Substitutions in a minibinder against the N-terminal domain of DsbD

The binder covers a patch of beta strands and neighboring loops on its target, the N-terminal domain of the thiol:disulfide interchange protein DsbD from a Crocinitomicaceae bacterium. All structures and binding effects described here are computed, and none has been measured.

Target sequence: MQQKNRYKTLFALFLNLFCFSFFSQNNPVNWNIKLSDSSILFEAKIEKEWHLYAVYLPSPNDGPLPTIFEFNKSNNYSLKDSVTQAPPITHFDKDFGVEVSYYENEASFKQKIKISNDSRFKIVGNISYMCCNEQTCIPLYKDFSIAINQD

Starting minibinder, 94 residues: MEREVTAEDLERIRELVKKIPDEEDRRAMEKVVEKIARGEKAYLLVFVRADDGSPDFDPEKMIFIIDPDTGLYYVFHQPRDGSGNVKFRRFRKR

Computed backbone of the complex, before any changes:
């Protein structure tokens, strides 16, 4: 009974199109990217109802797009080891038909690096990721840049 | 954001398909391309740029193609690592 009233409310809001224009879609993940102790920390704050998929998925060739961190090559630094991730939630997903690993509310990832010299430079890269809620999935792309040896 | 595949899109997709390393995957995608070229509808799901919400229409980075006959998604990913390779995956939604 409560469900039917909520559908009528959502339908009425849809008919008032100018009110919905203010719902321009924001990115459901807020990234905080910083250098700490020779590692790049990628911290995600995830909006309520949204899921962010992990870097390491149980079915890597099927299912949702994983989170992918890509780094531009440079003589000023190198990557050390594979990226690590906080423990995700792992569950069978009926819509994708496979087990998936994902995060709610927050996620964190860490990439060890080795800085090769004292020069000023930037570590540049991007994050490719997918977020889903009950209605939709959005594949997203974010560039990042971190200044190194900036006095 | 879904939109219908255009002839211009299809031309770019053909170039990505050539870069799929696995022969079986490449052949499967060639058949999808032929179906679209004959007039069957397909849809792109394009990336959204997180900083401003704008769509990223560069199919050489990553694109999704929805095959309405099978309900399969096809994803192309060309890493920005300078390799020139295309990573290819497929999955079923629902």

In the starting model, binder V48 and A50 form backbone hydrogen bonds with the target strand that carries P139 and Y141. Beside this pairing, the binder's sheet lies over a nonpolar patch that includes target L65 and M130. Each variant is made from the running best, initially this design, and compared with it.

The first variant is F47M/D56N/R94Q. Binder F47 packs against target L65, S128, P139, L140 and Y141, D56 grazes Y141, and R94 shares a backbone hydrogen bond with target D95. In simulations, the variant binds about as favorably as the running best, and it is not kept. M47 retains the phenylalanine's partners except L65, N56 rests on Y141, and Q94 keeps the backbone bond while packing against D95. Binder R80 also gains a hydrogen bond to target N72. The aromatic ring at 47 appears dispensable, although gains and losses could be cancelling.

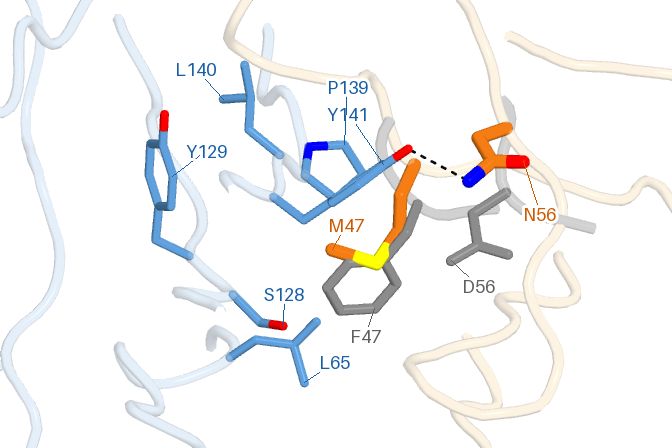
F47M and D56N near target L65, S128, P139, L140 and Y141, with old side chains in gray, new ones in orange and target residues in blue. These views use one predicted model apiece and draw its polar contacts as dashes; the discussion ignores those that don't recur across predictions.

A50S alters a binder loop residue that bonds through its backbone to target Y141 and packs against K142. With serine present, the hold on the target is predicted to loosen, and the substitution is dropped. The model cannot place this variant with confidence. A hydroxyl may be hard to accommodate so close to the paired backbones.

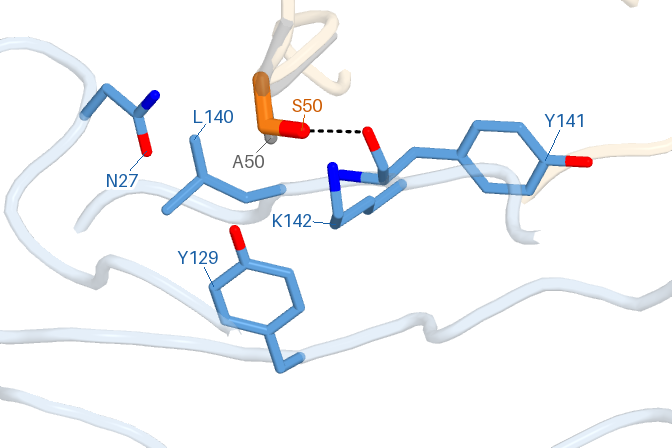
A50S with target N27, Y129, L140, Y141 and K142.

F47L/F64M/F91Y changes three binder phenylalanines. F47 lies on the patch around target P139, F64 touches L65, M130 and P139, and F91 touches D62, G63 and F96. When these substitutions are introduced, predicted binding is greatly weakened, and they are discarded. No reliable complex emerges. Reshaping so much nonpolar surface at once may spoil the fit, but no single substitution can be blamed.

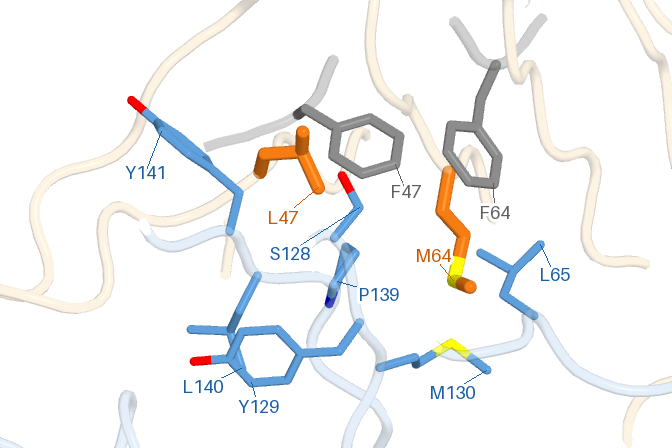
F47L and F64M with target L65, S128, M130, P139, L140 and Y141.

In V48P/A50S/R89K, A50S is joined by changes to binder V48, which pairs with target P139 and Y141 and touches I138 and L140, and to R89, which bonds to the backbone of target P60 and packs against P66. The computed result is that binding deteriorates, so the running best stands. The binder's placement is uncertain. Proline lacks the amide hydrogen needed for strand pairing, and lysine offers fewer hydrogen bond donors than arginine, but A50S alone is already unfavorable and could account for the loss.

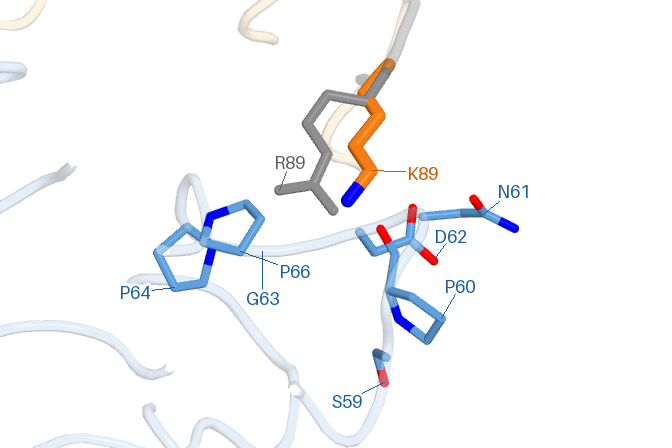
R89K beside target P60, G63, P64 and P66, with the variant laid onto the earlier design's pose.

D51Q replaces the binder aspartate that forms a salt bridge with target K142. The calculations indicate that it disfavors complex formation, and it is set aside. Its contacts cannot be assigned with confidence, but a neutral amide would forfeit the charge attraction to the lysine.

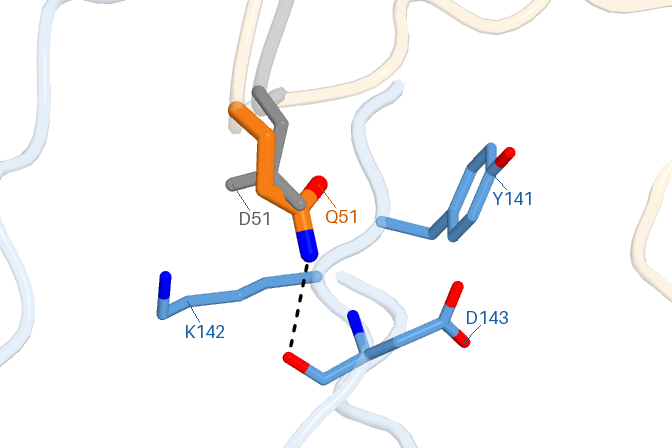
D51Q with target Y141, K142 and D143.

P79N changes a binder loop proline that only brushes target E70. The simulated variant binds far less favorably than the running best and is not retained. No dependable pose is found, and so light a contact does not explain the loss. Proline's rigidity may help to shape the loop.

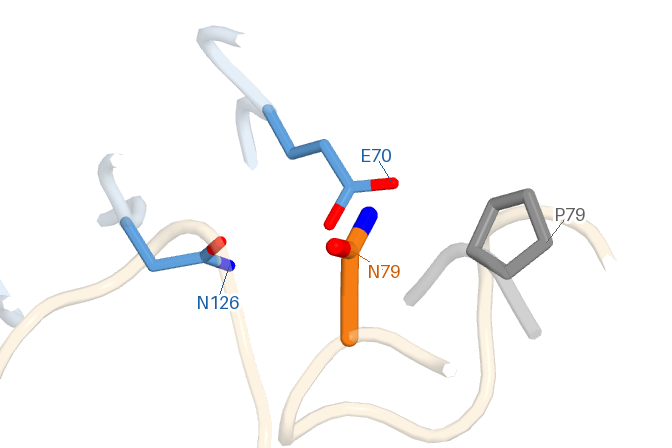
P79N near target E70 and N126, with the variant laid onto the earlier design's pose.

R49M affects the binder's pairing strand, where the arginine lightly touches target Y141 and D143. With this substitution, the hold is expected to loosen sharply, and arginine stays. The model settles on no clear arrangement. A positive charge near D143 may matter more than the sparse contact suggests.

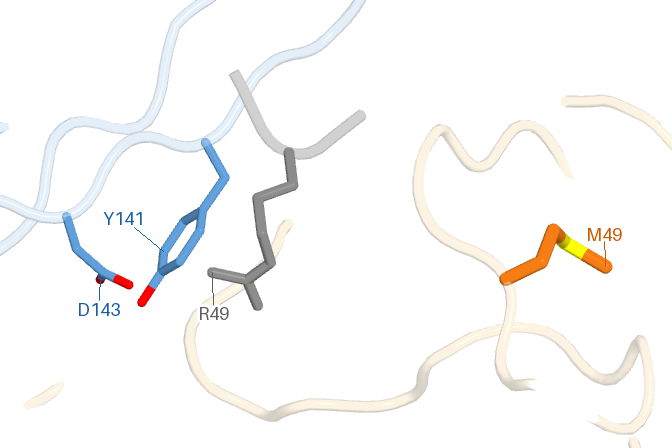
R49M near target Y141 and D143, with the variant laid onto the earlier design's pose.

D51Y returns to the binder's salt bridge with target K142. When tyrosine is introduced, modelled binding is much weaker, and the variant is dropped without a trustworthy pose. Both replacements at 51 remove the negative charge, and the bulky ring may add a steric penalty.

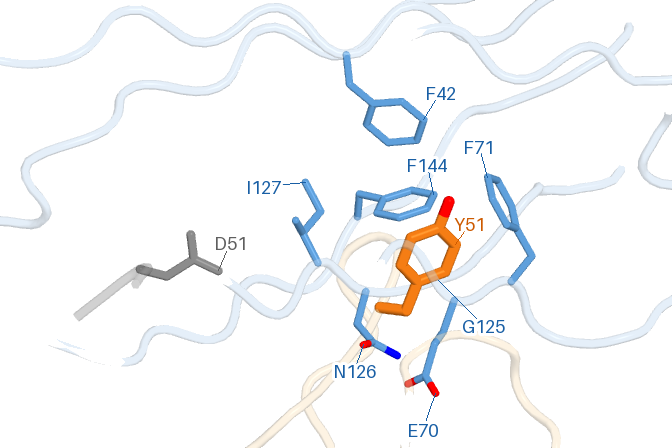
D51Y with target F42, E70, F71, N126, I127 and F144.

V46L/K61R/M62A involves binder V46, which grazes target P139, K61, which has no persistent target contact, and M62, which packs against L65. The prediction is that binding improves, and this variant becomes the running best. L46 still only grazes P139 and A62 makes no lasting contact, whereas R61 hydrogen-bonds to target N126 and lies against Y141. Arginine's flat guanidinium group suits both roles and is a plausible source of the gain, though it is not tested alone.

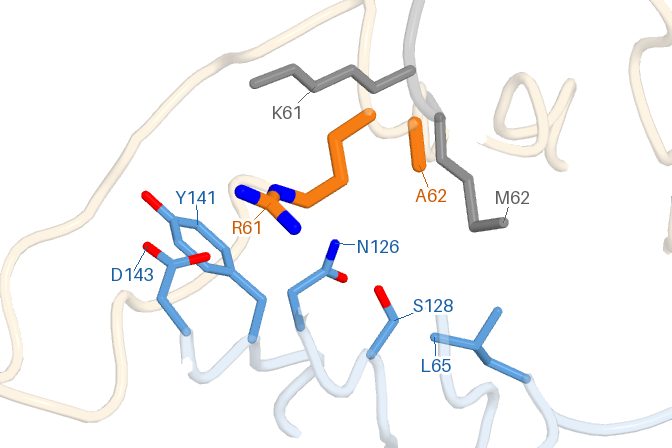
K61R and M62A with target L65, N126, S128, Y141 and D143.

Y43Q changes a binder strand residue that has no regular contact with the target. The calculations indicate that it strongly disfavors complex formation, and it is discarded. Q43 likewise stays clear of the target, while binder R61 gains a hydrogen bond to target S128. These contacts do not explain the loss; the tyrosine may support the binder's own fold.

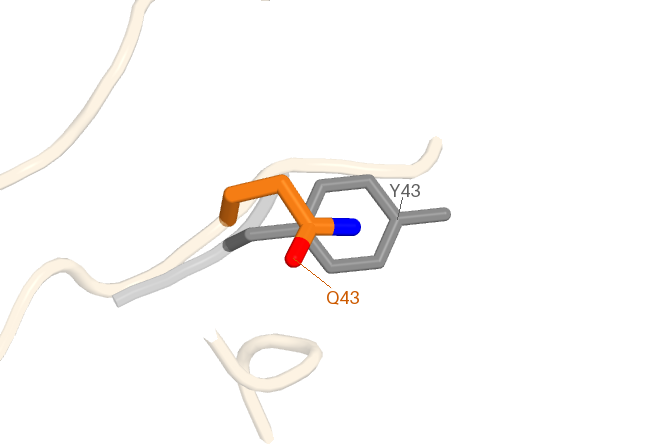
Y43Q, with the old binder laid onto the new pose and no target residue close enough to be drawn.

A50Y revisits the binder alanine next to target Y141 and K142. In simulations, this variant binds far less favorably, and alanine is kept. The complex is not confidently defined. Since serine is also unfavorable, the position seems to have little room for anything beyond a methyl group.

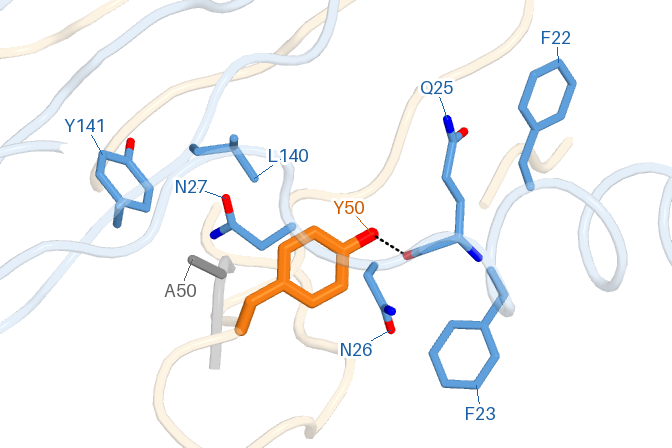
A50Y with target F22, F23, N26, N27, L140 and Y141.

Y43L puts an aliphatic side chain in place of the same binder tyrosine that lies clear of the target. With leucine present, the predicted hold loosens greatly, and the running best is unchanged. No convincing pose results. Neither a polar nor a nonpolar replacement stands in for tyrosine, which is consistent with a structural role for its ring.

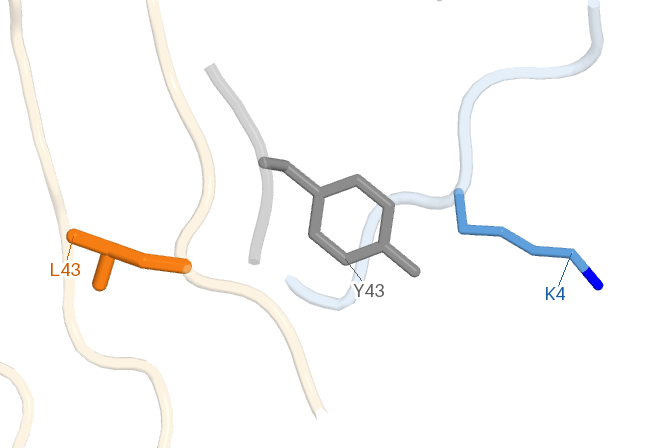
Y43L near target K4, with the variant laid onto the earlier design's pose.

F47A removes the binder ring that, in the running best, packs against target L65, P139 and L140. When it is introduced, predicted binding is greatly improved, and it is carried forward. A47 touches P139, and the binder shifts on the target. Binder Y73 now hydrogen-bonds to target T136 and the backbone of C137, and binder H77 moves from I68 to L65. Binder V48 loses its contact with I138, and R80 its backbone bond to E70. The ring probably obstructed a better seating. Methionine and leucine, tried only alongside other substitutions, may have been too large to allow this shift.

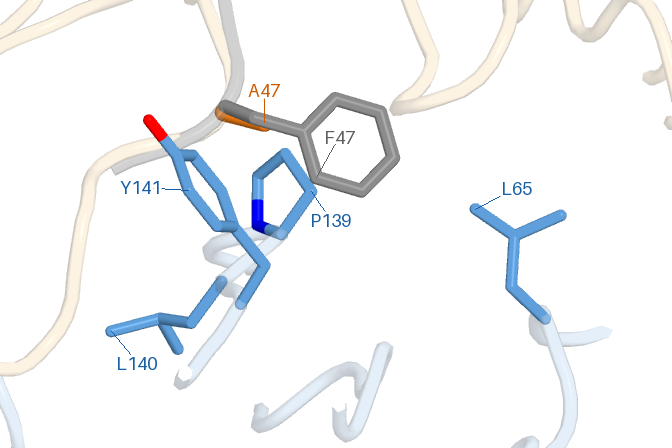
F47A with target L65, P139, L140 and Y141.

L45V shortens another side chain on that binder strand, one that packs against target P139. The computed outcome is that binding improves, giving a new running best. V45 only skims target C137, I138 and P139, but binder D56 gains a hydrogen bond to Y141 and F64 reaches I138, while K93 leaves T136. Valine suits a beta strand, and its smaller size may let its neighbors settle closer.

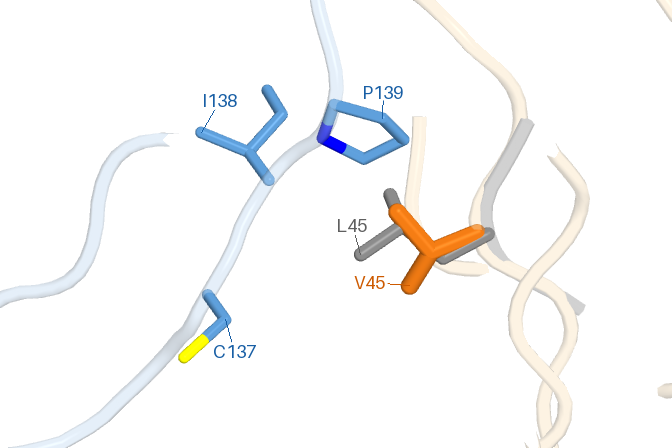
L45V with target C137, I138 and P139.

A62I/V75L/H77N changes three binder residues around target L65. A62 now grazes L65 and P139, while V75 and H77 pack against L65. The calculations indicate that the combination strongly disfavors complex formation, and it is not kept. All three new residues touch L65, and I62 also packs against P139. However, binder Y73 loses its bonds to T136 and C137, F64 leaves I138, and D51 comes near the like-charged target D143. Added bulk at 62 and 75 may undo the improved seating, although the individual effects are not separated.

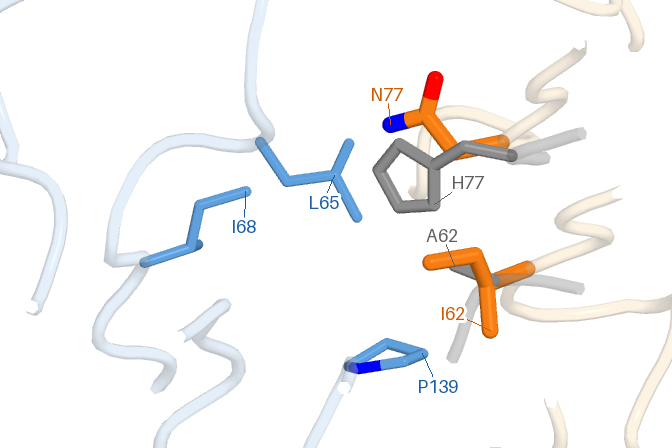
A62I and H77N with target L65, I68 and P139.

The best design overall carries L45V/V46L/F47A/K61R/M62A. It is predicted to bind far better than the starting design, with a confidently modelled interface.

Final sequence: MEREVTAEDLERIRELVKKIPDEEDRRAMEKVVEKIARGEKAYLVLAVRADDGSPDFDPERAIFIIDPDTGLYYVFHQPRDGSGNVKFRRFRKR

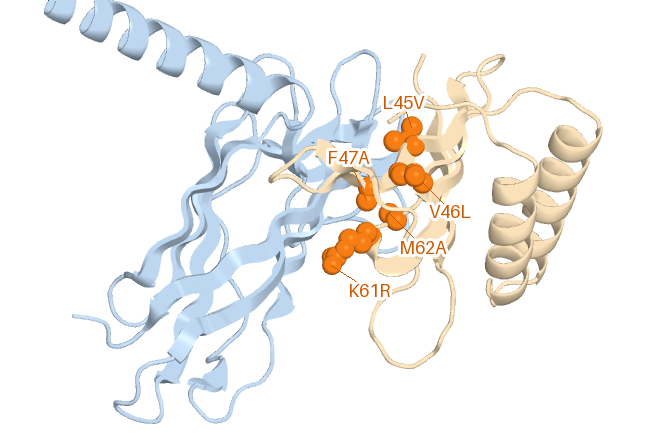
The whole final complex, with the target in pale blue, the binder in pale orange and side chains that differ from the start as orange spheres.

The predictions favor a binder that pairs its backbone at 48 and 50 with target P139 and Y141 and keeps nearby side chains small: valine at 45 and alanine at 47 and 50. Binder F64, V75, H77 and F91 cover the nonpolar patch formed by target L65, F96, M130 and C137. Around it, the favored model has aspartate at 51 for target K142, aspartate at 56 for Y141, arginine at 61 for N126 and Y141, and tyrosine at 73 for T136 and C137. Binder R80 and K93 form salt bridges with target E70 and D95, and R89 bonds to the backbone of the target loop from P60 to P64. The predictions argue against enlarging position 50, neutralizing 51, or replacing Y43, R49 or P79, however little these three touch the target. With less certainty, they also discourage proline at 48 and extra bulk over target L65.